User: Which surface does this minibinder cover? Its target is a PLAT domain-containing protein from Streptosporangium: MLVGTLCTAFAGGVDAVKGARSLFGRPAPGSEASVTEPVAANATPWNPCQVMRGSARLQAGKSLVAAVRQPYDKKARYHFELIEVGGDGTWTVALPLDPGDPAAGGRTYKITLLDADSRWVAHVIDAAGGGSETSWKARATPPRSSSLISFSILRSLGTGNC

The starting binder is: MEIEQQSPIELSPEEEKEFKKLKEKLKKAKTFKEREKLVKKVAKKLGFKKVTMVINKAKKTGDIGVVVKFEDKDDEIIILILFFDEGENIN

A model of the two together, with the target as the first chain:
Amino acid sequence: MLVGTLCTAFAGGVDAVKGARSLFGRPAPGSEASVTEPVAANATPWNPCQVMRGSARLQAGKSLVAAVRQPYDKKARYHFELIEVGGDGTWTVALPLDPGDPAAGGRTYKITLLDADSRWVAHVIDAAGGGSETSWKARATPPRSSSLISFSILRSLGTGNC
Amino acid sequence: MEIEQQSPIELSPEEEKEFKKLKEKLKKAKTFKEREKLVKKVAKKLGFKKVTMVINKAKKTGDIGVVVKFEDKDDEIIILILFFDEGENIN
């Protein structure tokens, strides 16, 4: 009987229980991600279908998403690719950079890794039809997503397939 | 009802106004058909090429949401998802 009463006695206007859990003052860290391949220094152009690898640690309820955009396109058009993060925190994705379009060669793409709400992403992917699809296009980023890392790359000449 | 929309930063002032009004009306609508009429009206007013509205059950969790996609002529897509509180009528 005392547990509820004692916690209430601490509620002299504040979350006494919550304060006790935060005694060491360390906030929960946000999501993190890094890219390990391709090696970024002196980067060569990226292939029309570029394999990218890295690591991530995501907050609960978040999924890792790659957002691909040509930054000088006046239309705000994104290609999003869901990235499956393994239990060890590593991931690999084949990232399409308009792979069937030879005119895309030599263009700059901005790559952003986002933590996006898993509930949102699951519904968008499932509703795209087919259930095996891991990508979608949209004008803007998912709600409540954060940019974890962002960089630009040059797309190589030619075409490819993912 | 909770309505999740992609980031509004890419909306025109007219689009932002209309989507804000739409979200208020969707919260008051009682049936899928009423909601469908509302989204189609906004799509027509703003000149979207196509709008689709699908009841979706997430495969892993069984969570149900209604996914609304507005497609404009340039293959840009604006996405809303409606999430329903206990007791609300999805249909």

Reply: It covers a target helix bearing Arg119, Trp120 and His123, plus the nearby stretch from Lys137 to Arg144. All structures and binding changes here come from a prediction model, not from measurement. Each design swaps binder residues in the baseline, the best design so far.

User: What happens with isoleucine 77 to tyrosine? Ile77 lies against the target's Lys137 and forms a backbone hydrogen bond with Arg139.

Reply: It gives a predicted gain and becomes the baseline. Tyr77 has no persistent target contact, though the binder's Asn56 gains a hydrogen bond to the target's Asp126. Any benefit is probably indirect.

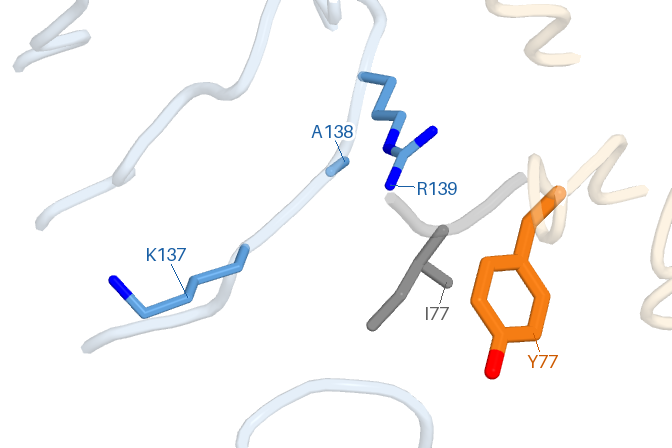
Isoleucine 77 to tyrosine near Lys137 and Arg139, with the old side chain gray, the new orange and target residues blue. Throughout, dashed lines are the polar contacts of just the one model drawn; the text counts only contacts that most of the models share.

User: And glutamate 4 to glutamine with phenylalanine 83 to tryptophan? Glu4 touches the target's Trp120 and pairs with Arg144; Phe83 rests on Arg119 and His123.

Reply: Computed binding goes down. Trp83 adds contact with Trp120, while Gln4 trades Arg144 for Pro143. The lost salt bridge may matter, but either swap could be responsible.

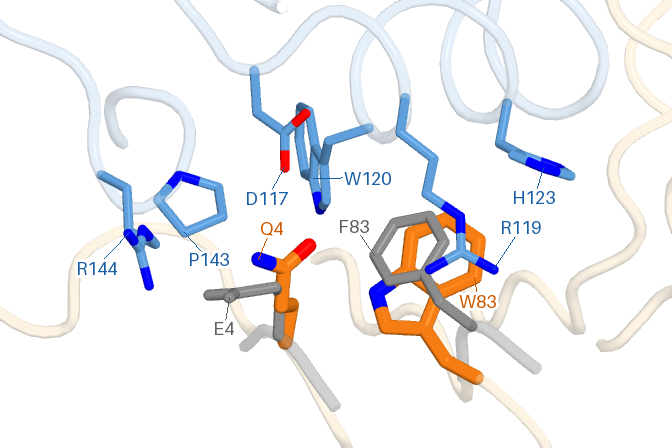
Glutamate 4 to glutamine and phenylalanine 83 to tryptophan, with the target's Arg119, Trp120, His123 and Arg144.

User: Glu76 forms a salt bridge with the target's Arg139. What about glutamate 76 to arginine?

Reply: That brings a large predicted loss. Arg76 still touches Arg139, but like charges now meet, so repulsion is the likely cause.

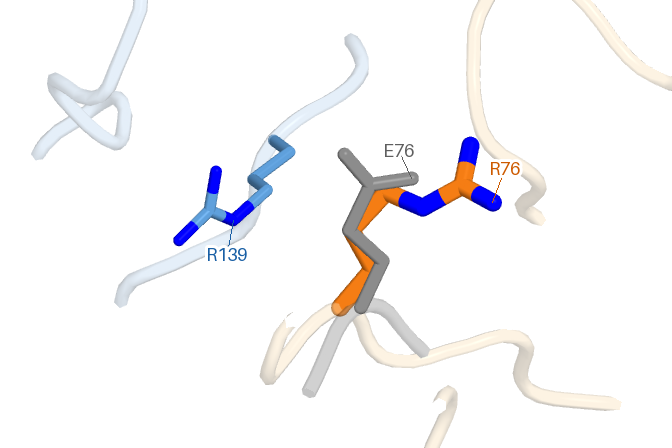
Glutamate 76 to arginine beside the target's Arg139.

User: How about glutamine 6 to arginine with lysine 57 to aspartate? Gln6 contacts the target's Trp120, Ala140 and Thr141; Lys57 grazes Asp126.

Reply: This design is predicted to bind far more weakly. Its placement is too uncertain to read contacts from, so repulsion between Asp57 and the target's Asp126 is only a guess.

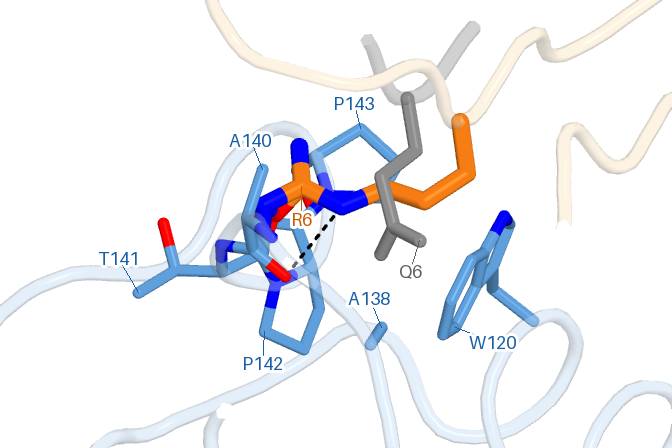
Glutamine 6 to arginine near the target's Trp120, Ala140 and Thr141.

User: Suppose we take lysine 57 to isoleucine and glutamate 76 to leucine, changing the neighbors of the target's Asp126 and Arg139?

Reply: The pair is predicted to bind worse. Ile57 still only brushes Asp126, and Leu76 touches Arg139 without a salt bridge. A greasy side chain may suit that charged spot poorly, though the swaps aren't separated.

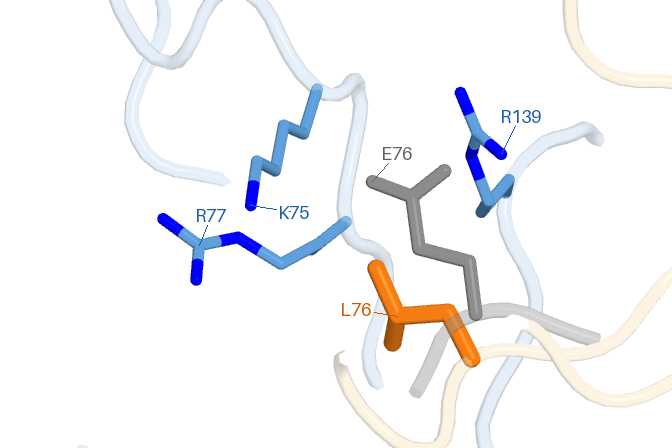
Glutamate 76 to leucine near the target's Arg77 and Arg139, with the old binder overlaid on the new pose.

User: What of glutamine 6 to arginine, beside the target's Trp120, with lysine 69 to isoleucine? Lys69 hydrogen-bonds to the target backbone at Ala127.

Reply: Computed binding falls steeply. Arg6 gains hydrogen bonds to Thr141, but Ile69 cannot make lysine's bond, and the binder's Phe83 leaves His123. Both designs containing Arg6 fare badly, which casts suspicion on it without isolating it.

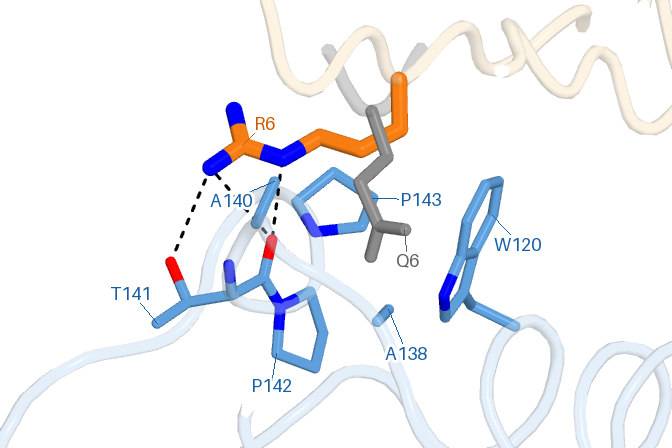
Glutamine 6 to arginine among the target's Trp120, Thr141 and Pro143.

User: And glutamate 4 to glutamine with phenylalanine 84 to glutamate? Glu4 pairs with the target's Arg144, and Phe84 hardly reaches Arg119.

Reply: The result is a predicted loss. Gln4 again gives up Arg144, Glu84 finds no lasting partner, and the binder shifts. The binder's Glu2 picks up Arg144, apparently without making up the difference.

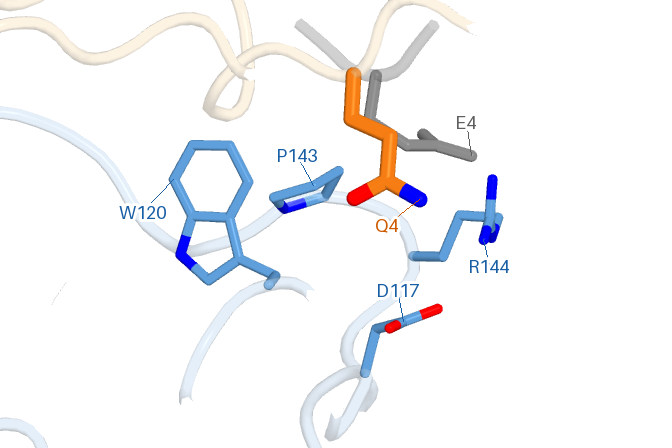
Glutamate 4 to glutamine near the target's Trp120, Pro143 and Arg144.

User: What about lysine 59 to leucine with aspartate 63 to leucine? Lys59's backbone bonds to the target's Asp126; Asp63 pairs with Arg119 and hydrogen-bonds to His123.

Reply: They are predicted to bind much worse. Leu59 keeps the backbone bond, whereas Leu63 merely touches Arg119. Losing both of Asp63's polar links is the likelier cause, though Lys59's charge also goes.

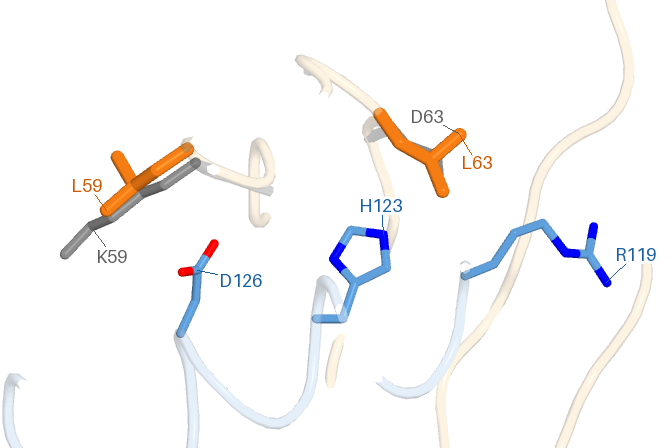
Lysine 59 to leucine and aspartate 63 to leucine, with the target's Arg119, His123 and Asp126.

User: How do alanine 58 to phenylalanine and isoleucine 81 to methionine fare? Ala58 sits against the target's Ala122, and Ile81 against Trp120 and His123.

Reply: Computed binding drops sharply. Phe58 meets His123 and Asp126 instead, Met81 loses Trp120, and the binder moves. The ring may be too bulky, or methionine may fit the helix less snugly.

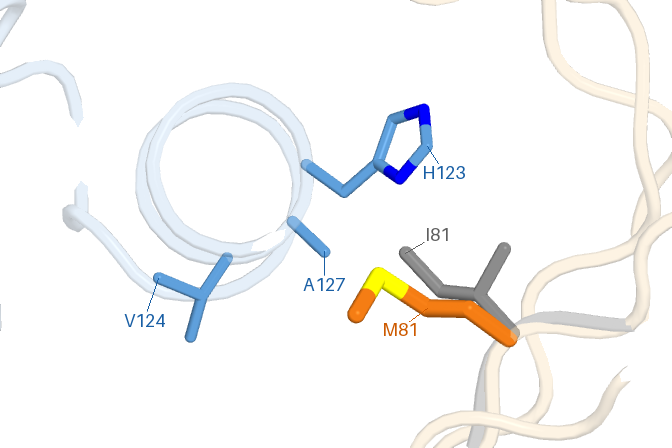
Isoleucine 81 to methionine near the target's His123, Val124 and Ala127, with the old binder overlaid on the new pose.

User: And glutamate 4 to phenylalanine with lysine 60 to leucine? Glu4 contacts the target's Trp120 and Arg144, while Lys60 skims Glu133.

Reply: This design is predicted to bind more tightly, and both swaps enter the baseline. Phe4 nestles against Asp117, Trp120, Pro143 and Arg144, Leu60 reaches Ala122, and the binder's Glu2 takes over the Arg144 salt bridge. Broader nonpolar packing plausibly helps, from either swap or both.

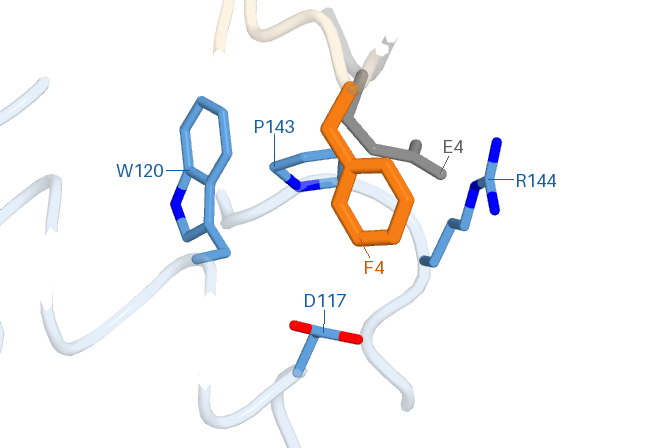
Glutamate 4 to phenylalanine among the target's Asp117, Trp120, Pro143 and Arg144.

User: What about glutamine 6 to tryptophan with isoleucine 64 to threonine? Gln6 now touches the target's Trp120 and Ala140; Ile64 brushes Arg119 and His123.

Reply: Computed binding goes down. Trp6 reaches Trp136, Ala138 and Pro143, and Thr64 stays peripheral, but the binder's Ile79 loses Trp120. The big ring may disturb existing packing.

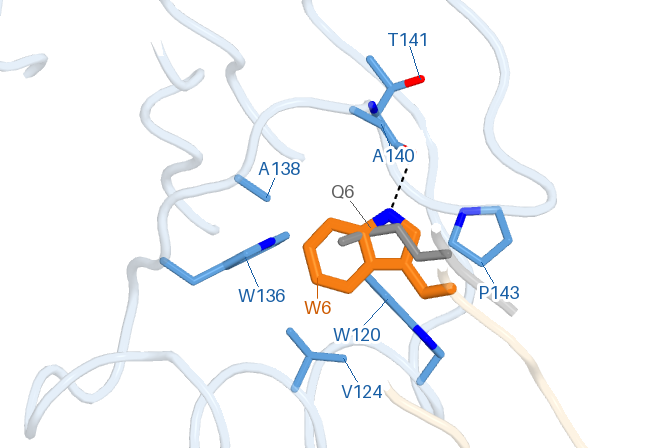
Glutamine 6 to tryptophan near the target's Trp120, Trp136, Ala138 and Pro143.

User: And glutamine 6 to phenylalanine alone, at that same spot by the target's Trp120 and Ala140?

Reply: It is predicted to bind more weakly. Phe6 trades Ala140 for Ala138, and the binder's Ile79 again loses Trp120. This lone swap supports the idea that a ring here competes with Ile79.

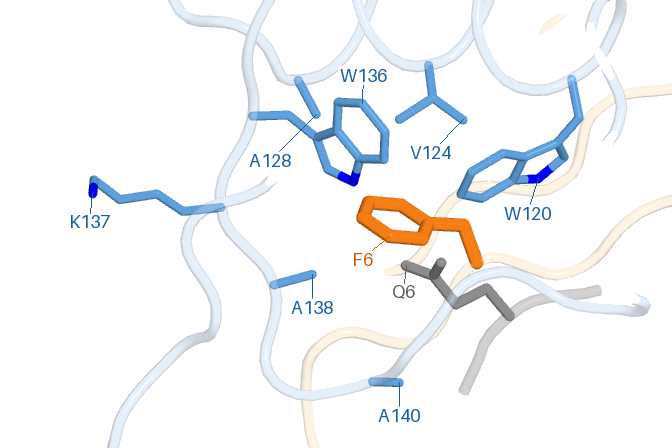
Glutamine 6 to phenylalanine near the target's Trp120, Ala138 and Ala140.

User: How about threonine 61 to glutamate with phenylalanine 84 to leucine? Thr61 just reaches the target's Ala122, and Phe84 has no regular contact.

Reply: There is a predicted loss. Glu61 lies against Ser118 and Ala122, while Leu84 stays clear of the target. The contacts don't explain the decline.

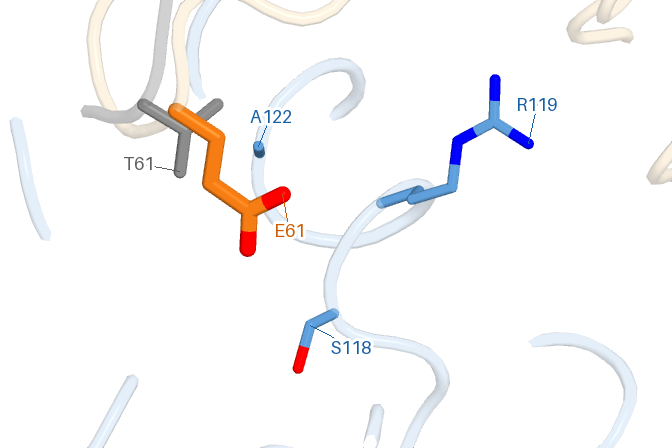
Threonine 61 to glutamate near the target's Ser118 and Ala122.

User: And glutamine 6 to threonine with alanine 58 to glutamine? Gln6 meets the target's Trp120 and Ala140, and Ala58 meets Ala122 and His123.

Reply: The predicted loss is large. Thr6 loses Ala140, Gln58 loses His123, and the binder's Lys59 lets go of Asp126. Threonine may be too short, or glutamine too large against the helix.

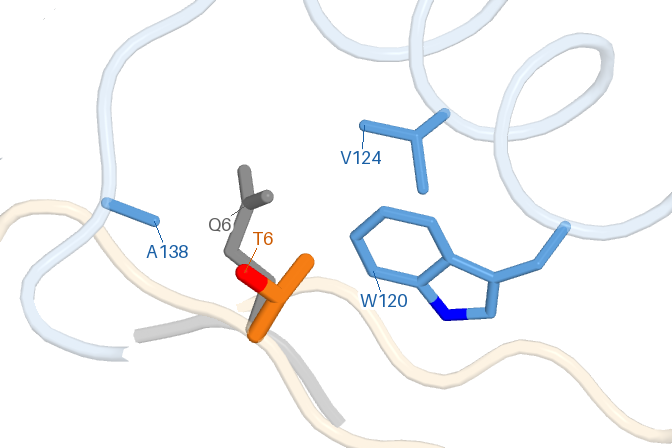
Glutamine 6 to threonine near the target's Trp120 and Ala138, with the old binder overlaid on the new pose.

User: What of isoleucine 9 to arginine with isoleucine 64 to valine? Ile9 has no stable target contact; Ile64 grazes the target's Arg119 and His123.

Reply: Computed binding goes up, so both join the baseline. Arg9 makes no consistent contact either, and Val64 only brushes His123, leaving the gain unexplained.

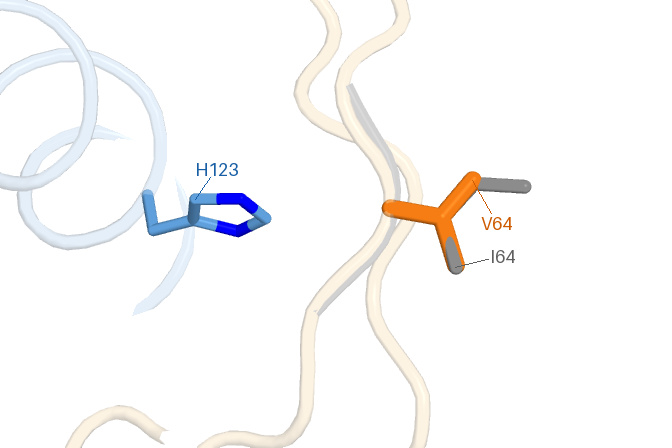
Isoleucine 64 to valine beside the target's His123.

User: And glutamate 76 to glutamine with phenylalanine 84 to methionine? Glu76 now pairs with the target's Arg77 and touches Arg139; Phe84 skims Arg119.

Reply: Predicted binding is about unchanged, and the baseline stays. Gln76 keeps Arg139 but loses the salt bridge, while Met84 makes no lasting contact. A neutral polar residue seems adequate at 76.

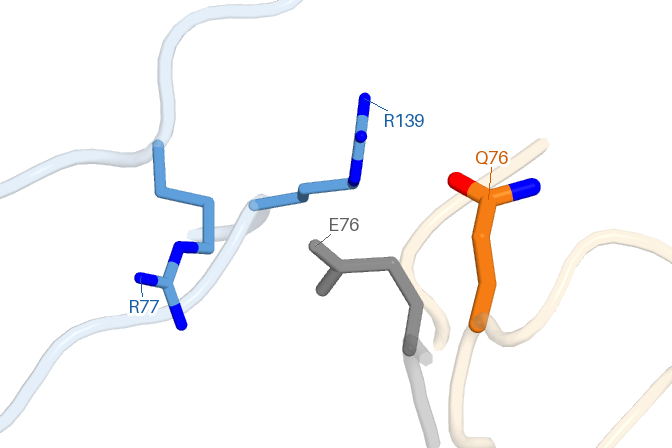
Glutamate 76 to glutamine beside the target's Arg77 and Arg139.

User: Which design is best overall?

Reply: The one carrying Phe4, Arg9, Leu60, Val64 and Tyr77, which has a confidently modelled interface and is predicted to bind far better than the start: MEIFQQSPRELSPEEEKEFKKLKEKLKKAKTFKEREKLVKKVAKKLGFKKVTMVINKAKLTGDVGVVVKFEDKDDEYIILILFFDEGENIN

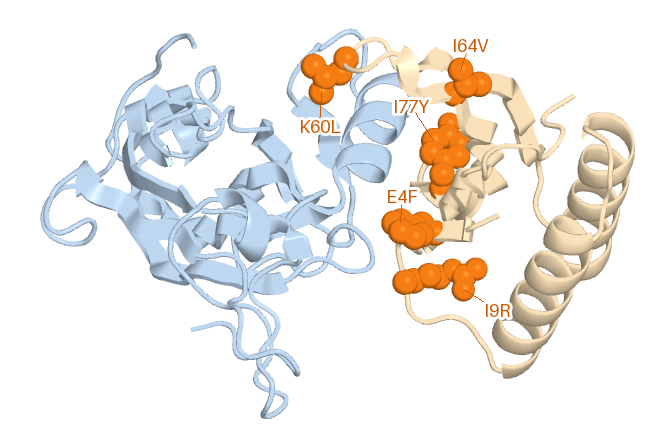
The final complex, with the target pale blue, the binder pale orange and side chains that differ from the start as orange spheres.

User: What does this target want from a binder?

Reply: The predictions favor nonpolar packing around the target's Trp120 and His123, from the binder's Phe4, Ile79, Ile81 and Phe83, with small Ala58 and Leu60 against the target's Ala122. Polar links surround this patch: the binder's Asp63 to Arg119 and His123, Asn56 to His123 and Asp126, Lys59's backbone to Asp126, and Lys69 to the Ala127 backbone. Binder position 6 does best as glutamine, and 76 as glutamate or glutamine.

The clearest things to avoid are a positive charge at 76 and an aromatic ring at 6. Paired swaps also argue, less firmly, against glutamine at 4, enlarging Ala58, and making 63 or 69 nonpolar.